Side-chain replacements in a nanobody modelled against a putative DnaT-like protein

The target, a putative DnaT-like domain-containing protein from Pseudomonadota, has the sequence: MSLDVETGTGSATAESYASVADADTRLSALGLTNWATLSTAEKEEALRRATVHMIRAYRNRWRGTRINSTQALDWPRYEVCVDGYPVDSDIVPADIRNACIDLALKAAAGDLAPDIERAVIREKVGPIETEYSAHAHQATQYRAIDMMLAPYLKGSSAMMRLVRA

The starting nanobody has the sequence: QVQLQESGGGLVQAGGSLRLSCAVSGSILKIFFTDWYRQAPGKQRELVASLYLNWPSEYADSVKGRFTITRDNAKNTVYLQMNSLKPEDTAVYYCHANIDTDSSGGESYDYWGQGTQVTVSS

Folding the sequences together gives this model.
């Protein structure tokens, strides 16, 4: 019935990175008023779909490791550093919560397309080697979210990612 | 080793039904995604139906109301019931699962079946 939100405990039953209240606050502050017209049940469904979308898109691409083997979602995680600072292993980072919220709005509008596949493709450019998944169609449709999440993904620190059009 | 094996494909008349099965075998700690994809000639592989854990299933718009994904946890088998089939449903159907086989790192990996052909004649 009610949405089970991951709060940093590594829950085996959590269904969302963000609460309905968090989504209401962020989307209202951004002036995205269509969210407010949804029922609580519709908001919860949108957040579940956004969370599954993120797991499908980013599983095995996050830095660090899940804090336990029974954890339903990809966050919280051990051994993640962003901009040289450790990310606590008992939180869901704000960027992950906010990405989930932004995707939930897309899901509610019917705009959230499922991933086609998650194959990893290695691309080499001269003597510099860059490893990146080119089959994740999510990256081309959701640039702002990808930029928000990039610091948390493998291979994003000092290396420049080459994009092929 | 984990293996996924599809069955139940074949030739069927438009308006007919098929049930695809995907048996998951091997050392399995936890299955996260259980999905069906399809790929028609000359097209990209597309997600058709998905289950994540015990959450409500999700479907591509083109199959909503006609296809149903289910899972039998006792048999580690995933099914795709396909009703009211159309020629545009003709494709190779692939079972996909994201599976944790090892408790040590909290990592799970993608596994794919070999595919089963579904052909819908008009």
């Amino acid at each position: 019935m009610s949405l089970d939100v991951e709060t940093g405990t590594g829950s085996a039953t959590a269904e969302s990175y963000a609460s309905v209240a968090d989504a209401d606050t962020r989307l209202s502050a951004l002036g995205l008023t269509n969210w407010a017209t949804l029922s609580t049940a519709e908001k919860e469904e949108a957040l579940r779909r956004a969370t599954v979308h993120m797991i499908r898109a980013y599983r095995n691409r996050w830095r660090g490791t899940r804090i336990n083997s029974t954890q339903a979602l990809d966050w919280p995680r051990y051994e993640v550093c962003v901009d040289g600072y450790p990310v606590d292993s008992d939180i869901v980072p704000a960027d992950i919560r906010n990405a989930c919220i932004d995707l939930a709005l897309k899901a509610a509008a019917g705009d959230l397309a499922p991933d086609i596949e998650r194959a990893v493709i290695r691309e080499k450019v001269g003597p510099i080697e860059t490893e990146y998944s080119a089959h994740a169609h999510q990256a081309t449709q959701y640039r702002a979210i990808d930029m928000m999440l990039a610091p948390y993904l493998k291979g994003s620190s000092a290396m420049m990612r080459l994009v092929r059009a | 080793q984990v293996q996924l094996q599809e069955s139940g494909g074949g030739l069927v008349q438009a308006g007919g039904s098929l049930r695809l099965s995907c048996a998951v075998s091997g050392s399995i700690l936890k299955i996260f995604f259980t999905d069906w994809y399809r790929q028609a000639p000359g097209k990209q592989r597309e997600l058709v139906a998905s289950l994540y854990l015990n959450w409500p299933s999700e479907y591509a718009d083109s199959v909503k109301g006609r296809f149903t994904i289910t899972r039998d946890n006792a048999k580690n088998t995933v099914y795709l019931q396909m009703n009211s089939l159309k020629p545009e449903d003709t494709a190779v159907y692939y079972c996909h699962a994201n599976i944790d086989t090892d408790s040590s790192g909290g990592e799970s990996y993608d596994y794919w079946g070999q595919g089963t052909q579904v052909t819908v004649s008009s």

Residues are numbered sequentially along each chain, without an antibody numbering scheme. All structures are models, and every statement about binding comes from a calculation on the predicted interface, not from measurement.

The target site combines a helical face, carrying R48, R49, V52, I55 and R56, with loops bearing R59, N60, R66 and A72. It is rich in arginine around a small hydrophobic patch. The binder's F33, Y52 and W55 initially cover that patch, while its CDR3 meets target R59, N60 and R66. Each variant is compared with the parent sequence, meaning the best design so far.

With Y52→V in CDR2, computed binding goes down sharply. The binder's tyrosine lies against target I55 and hydrogen-bonds to R59 and the backbone of A72, whereas the valine variant cannot be placed reliably. Valine is short and has no hydroxyl, so it probably supplies neither the reach nor the polar contacts.

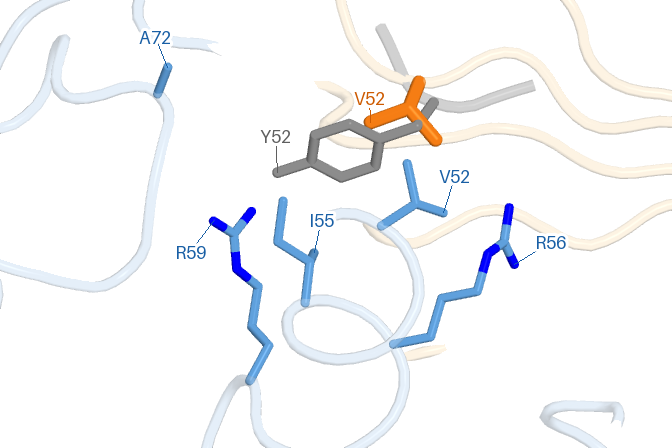
Y52→V beside target I55, R59 and A72, with the old side chain gray, the new one orange and target residues blue. These views use one predicted model apiece and draw its polar contacts as dashes; the text counts only contacts that most of the models share.

The pair F32→E and W55→H is predicted to be very harmful. In the parent, F32 of CDR1 rests against target R59 and R66, and W55 of CDR2 covers target E15, V52 and L73. No dependable complex emerges for the variant. Losing two large aromatic surfaces is a plausible cause, although their shares cannot be separated.

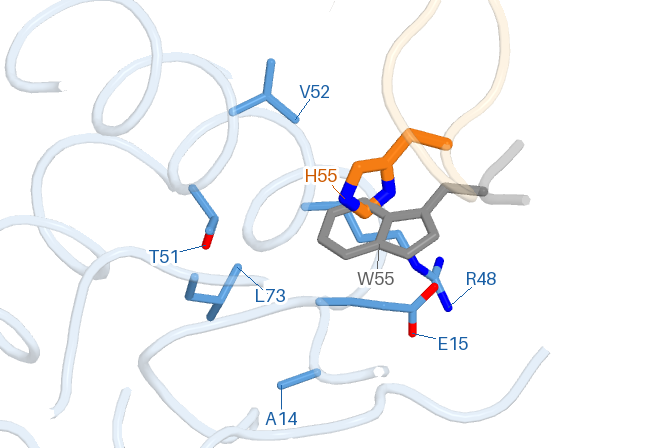
W55→H with target E15, R48, V52 and L73.

On its own, F32→D underperforms in silico. The aspartate forms a salt bridge with target R59, but the binder shifts, its F33 leaves target V52, and its K30 comes near the like charge of target R66. The new ion pair apparently does not repay these costs, even at so basic a site.

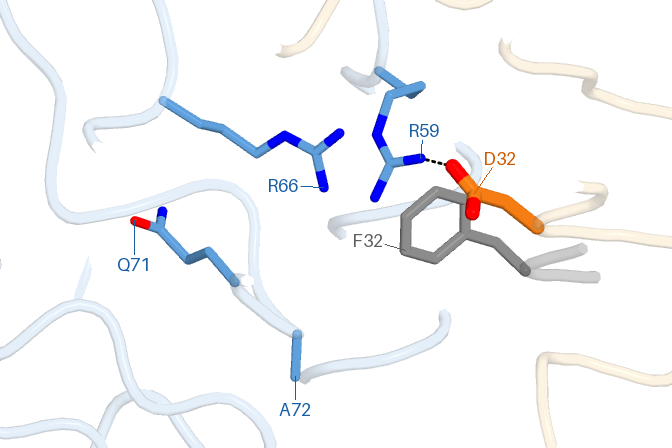
F32→D with target R59, R66 and A72.

Combining W55→K with Y109→N makes the modelled interaction much weaker. The binding geometry becomes uncertain. Since the binder's Y109, in CDR3, only grazes target N60, suspicion falls on the loss of W55, whose broad ring a flexible, charged lysine would imitate poorly.

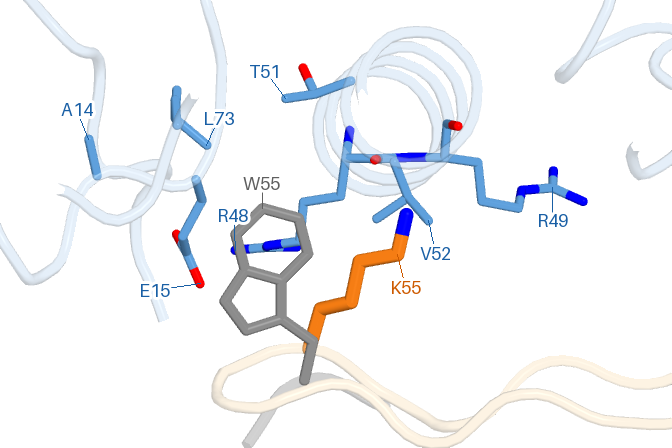
W55→K, laid onto the parent's pose, with target E15, R48, V52 and L73.

A variant carrying F32→M, D35→N and Y52→F is predicted to bind far more weakly. These conservative-looking replacements remove the ring that meets target R59 and R66, the charge that pairs with target R56, and the hydroxyl available to target R59 and A72. Without a trustworthy model of the new complex, the loss cannot be assigned to any one of them.

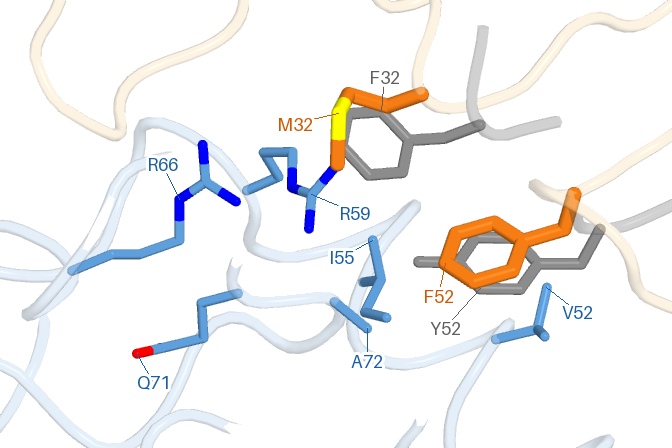
Y52→F and F32→M with target I55, R59, R66 and A72.

The single replacement P56→F in CDR2 makes computed binding go up. Proline has no lasting contact with the target, while phenylalanine lies against target R49 and V52. The binder also resettles: its Y52 trades target I55 for R56, its K30 reaches target A72, and its F33 and Y37 lose contacts with target V52 and R56, respectively. The gain probably comes from covering unused surface, since an aromatic ring suits both valine and the aliphatic stem of arginine. This variant becomes the parent sequence.

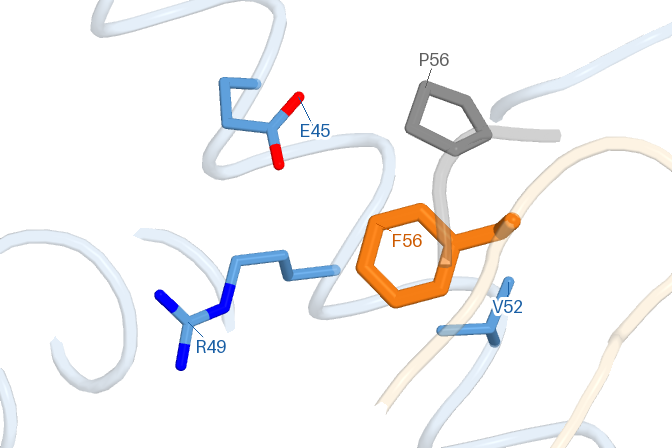
P56→F with target E45, R49 and V52.

Together, L53→N, G106→Y and S108→Q are predicted to be harmful. In CDR2, leucine's contact with target I55 gives way to a faint approach of asparagine to A72. In CDR3, the new tyrosine meets target T65, but glutamine keeps only the backbone hydrogen bond to target N60, losing serine's side-chain bonds to R59 and N60. These losses may outweigh the added contact, and the parent is kept.

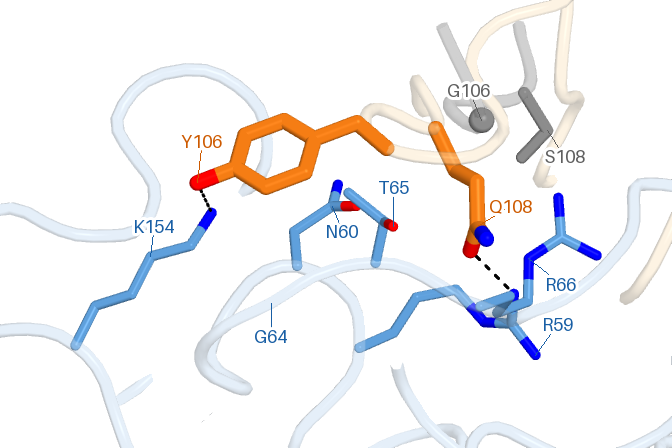
S108→Q and G106→Y with target R59, N60, T65 and R66.

The modelled interaction gets much weaker with S50→Q, W55→E and S108→K. The parent's serines hydrogen-bond to target R56, R59 and N60, and its W55 now lies against target E15 and R48. The variant finds no convincing placement. Longer side chains may crowd the serine positions, and lysine brings positive charge toward target R59, but the missing tryptophan could matter as much.

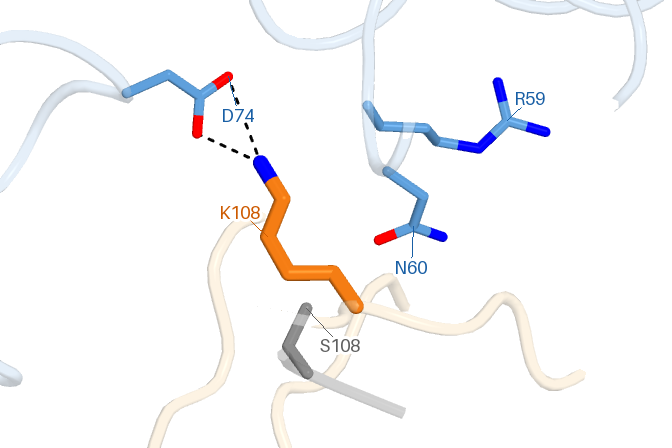
S108→K with target R59, N60 and D74.

By itself, F32→K is predicted to be harmless, leaving computed binding about level. Lysine retains phenylalanine's contact with target I55 and exchanges those with R59 and R66 for a salt bridge to target D74. The binder's F33, N98 and D110 engage target R59 as its S108 lets go. An aromatic ring thus seems dispensable here when other contacts compensate, though the replacement is not carried forward.

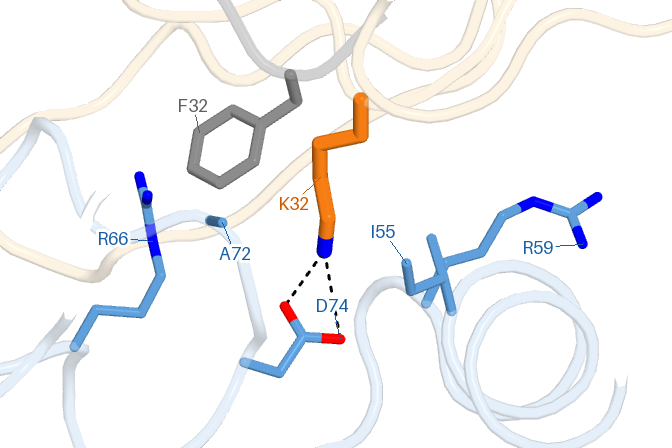
F32→K with target I55, R59, R66 and D74.

Introducing F33→R and W55→D sends computed binding steeply down. The binder's F33 ordinarily sits against target I55 and R56, and with both rings gone the models settle on no credible arrangement. Arginine would face target arginines, while aspartate would cover little surface and lie near target E15. Either could be responsible.

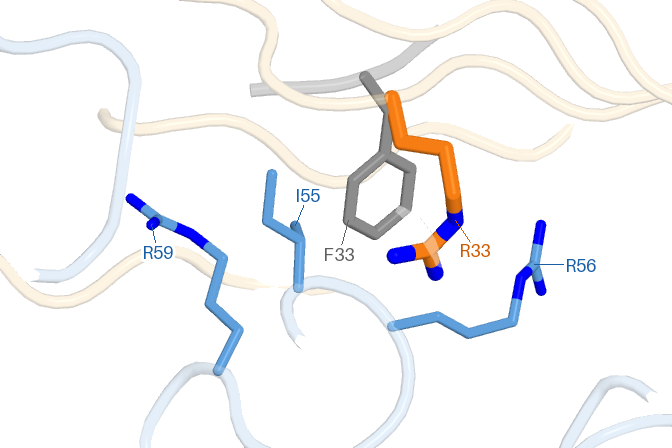
F33→R with target I55, R56 and R59.

The variant with D35→Y and F56→I underperforms badly in silico. Tyrosine in CDR1 gives up the salt bridge to target R56 and merely brushes D115, and the binder's S50 also loses its hydrogen bond to that arginine. Isoleucine still meets target R49 and V52 and adds R48. The contacts therefore point toward disruption around target R56, perhaps from tyrosine's bulk, without clearing the isoleucine.

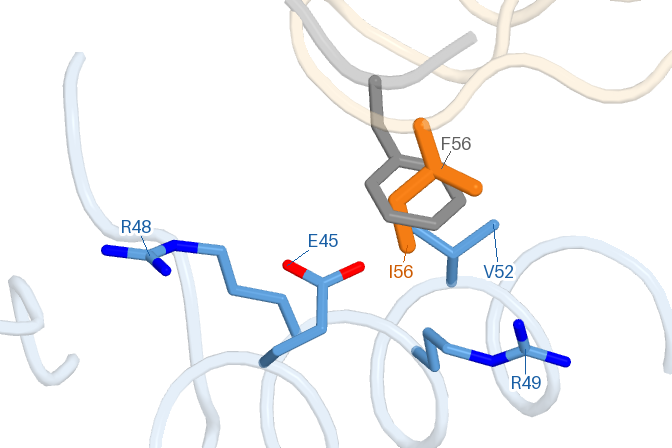
F56→I with target R48, R49 and V52.

Three CDR2 replacements, S50→M, L53→V and F56→G, are predicted to be severely harmful. Methionine exchanges the hydrogen bond to target R56 for nonpolar contact with V52 and R56. Valine no longer reaches target I55, and glycine leaves the phenylalanine's place beside target R49 and V52 empty. The loop probably loses more useful surface than methionine adds.

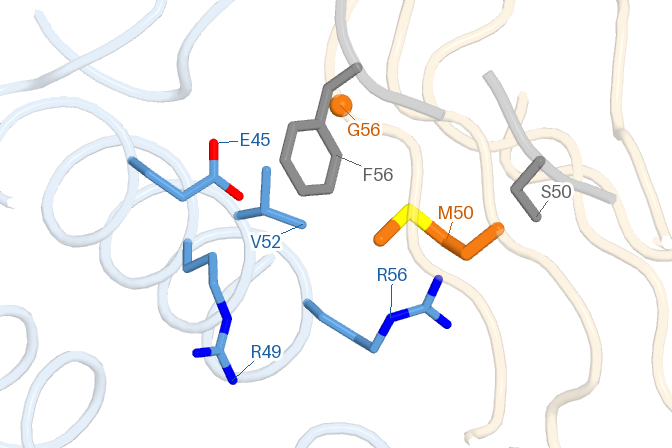
S50→M and F56→G with target R49, V52 and R56.

With F56→Y, E107→W and S108→Y, the nanobody is predicted to bind more weakly. Its Y56 preserves the contacts with target R49 and V52. Its W107 stays against target N60 but lacks glutamate's salt bridge to K154, and its Y108 swaps side-chain hydrogen bonds with target R59 and N60 for bonds to R66 and D74. The contacts do not clearly explain the decline.

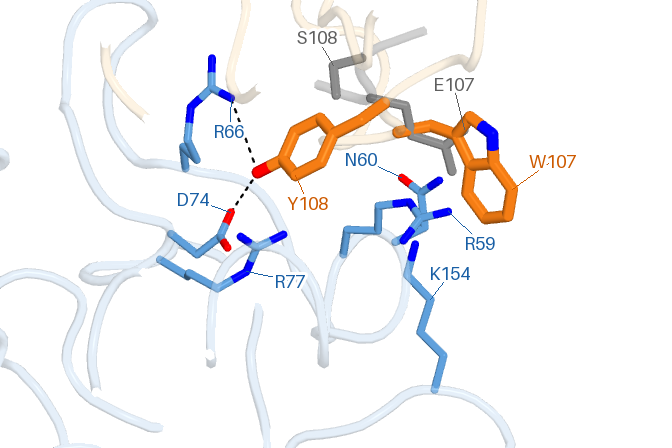
S108→Y and E107→W with target R59, N60, R66, D74 and K154.

Computed binding also goes down for F32→V, S50→A and Y52→F. Valine keeps target R59 but loses I55 and R66. Phenylalanine lies against target V52 and I55, yet neither it nor alanine can hydrogen-bond to target R56 as the original hydroxyls do. The binder's K30 also drifts toward target R59, a like charge. Lost polar anchoring may contribute, alongside the reduced packing.

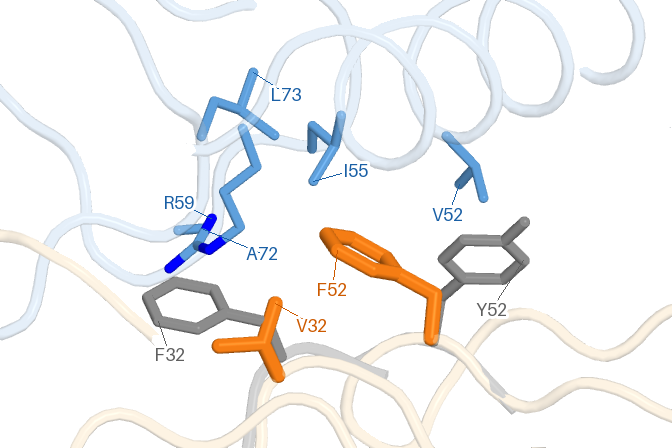
Y52→F and F32→V with target V52, I55 and R59, the old binder laid onto the new pose.

The combination D35→G, G106→D and E107→Y outperforms the parent in silico. Glycine surrenders the salt bridge to target R56, showing that this pair is not indispensable. Where the binder's G106 hardly reached the target, aspartate now lies against T65 and R66, forms hydrogen bonds with R66 involving both backbones, and makes salt bridges to R66 and R77. Tyrosine keeps the contact with target N60 and replaces the salt bridge to K154 with packing and a hydrogen bond. The binder's F33 and Y52 also return to target V52 and I55, respectively. The aspartate's network is the likeliest source of the gain, though it is not tested alone. All three replacements enter the parent sequence.

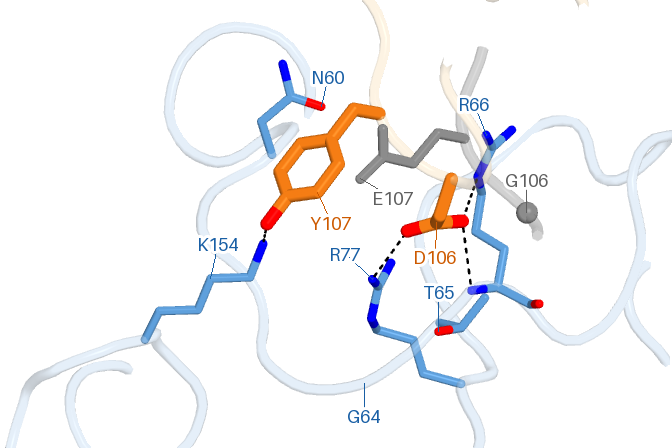
G106→D and E107→Y with target N60, T65, R66, R77 and K154.

Adding D100→Q and S108→T in CDR3 makes the modelled interaction stronger. Glutamine holds target R66 by a hydrogen bond in place of a salt bridge, a change perhaps tolerated because the binder's D106 already pairs with that arginine. Threonine keeps the backbone bond to target N60, adds a side-chain bond to it, and rests against R59, which the binder's N98 now hydrogen-bonds as well. A hydroxyl with one extra methyl group seems to suit this spot, although the two replacements cannot be credited separately. Both are kept.

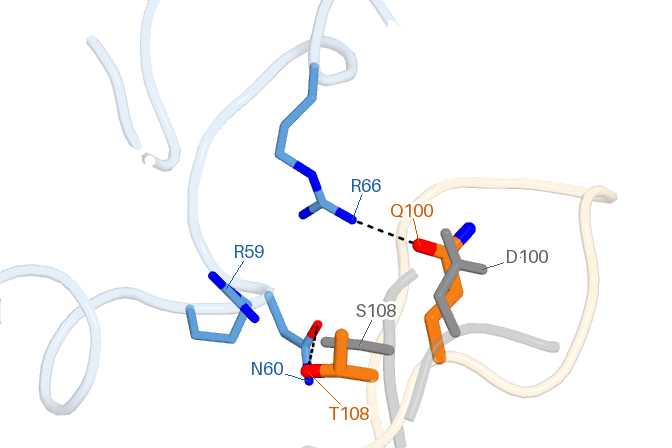
S108→T and D100→Q with target R59, N60 and R66.

The best design overall carries D35→G, P56→F, D100→Q, G106→D, E107→Y and S108→T. It has a confidently modelled interface and is predicted to bind much more tightly than the starting nanobody. Its sequence is: QVQLQESGGGLVQAGGSLRLSCAVSGSILKIFFTGWYRQAPGKQRELVASLYLNWFSEYADSVKGRFTITRDNAKNTVYLQMNSLKPEDTAVYYCHANIQTDSSGDYTYDYWGQGTQVTVSS

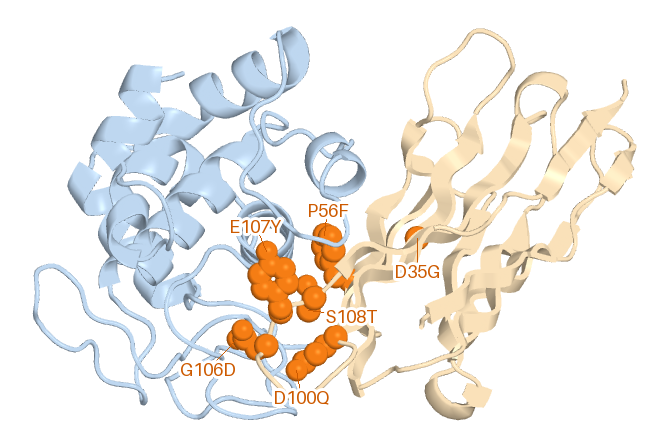
The final complex, with the target pale blue, the binder pale orange and the changed side chains as orange spheres.

On the helical face, the predictions favor aromatic coverage of target V52, I55 and the neighboring arginines by the binder's F33, Y52, W55 and F56. Position 52 does best as tyrosine, whose hydroxyl can bond to target R59 and A72, and position 50 as a small hydrogen-bonding serine facing target R56. At the target loops, they favor a design with aspartate at binder position 106 toward R66 and R77, glutamine at 100 toward R66, and tyrosine at 107 and threonine at 108 beside N60.

The predictions argue against shortening the binder's Y52 or making its F32 acidic, although lysine is tolerated at 32. Polar or charged residues at 55, bulk at 35 or 50, smaller residues at 53 and long side chains at 108 also accompany weaker computed binding, but only in combined variants. Negative charge on the binder appears to help this arginine-rich site only where it fits without disturbing the hydrophobic contacts.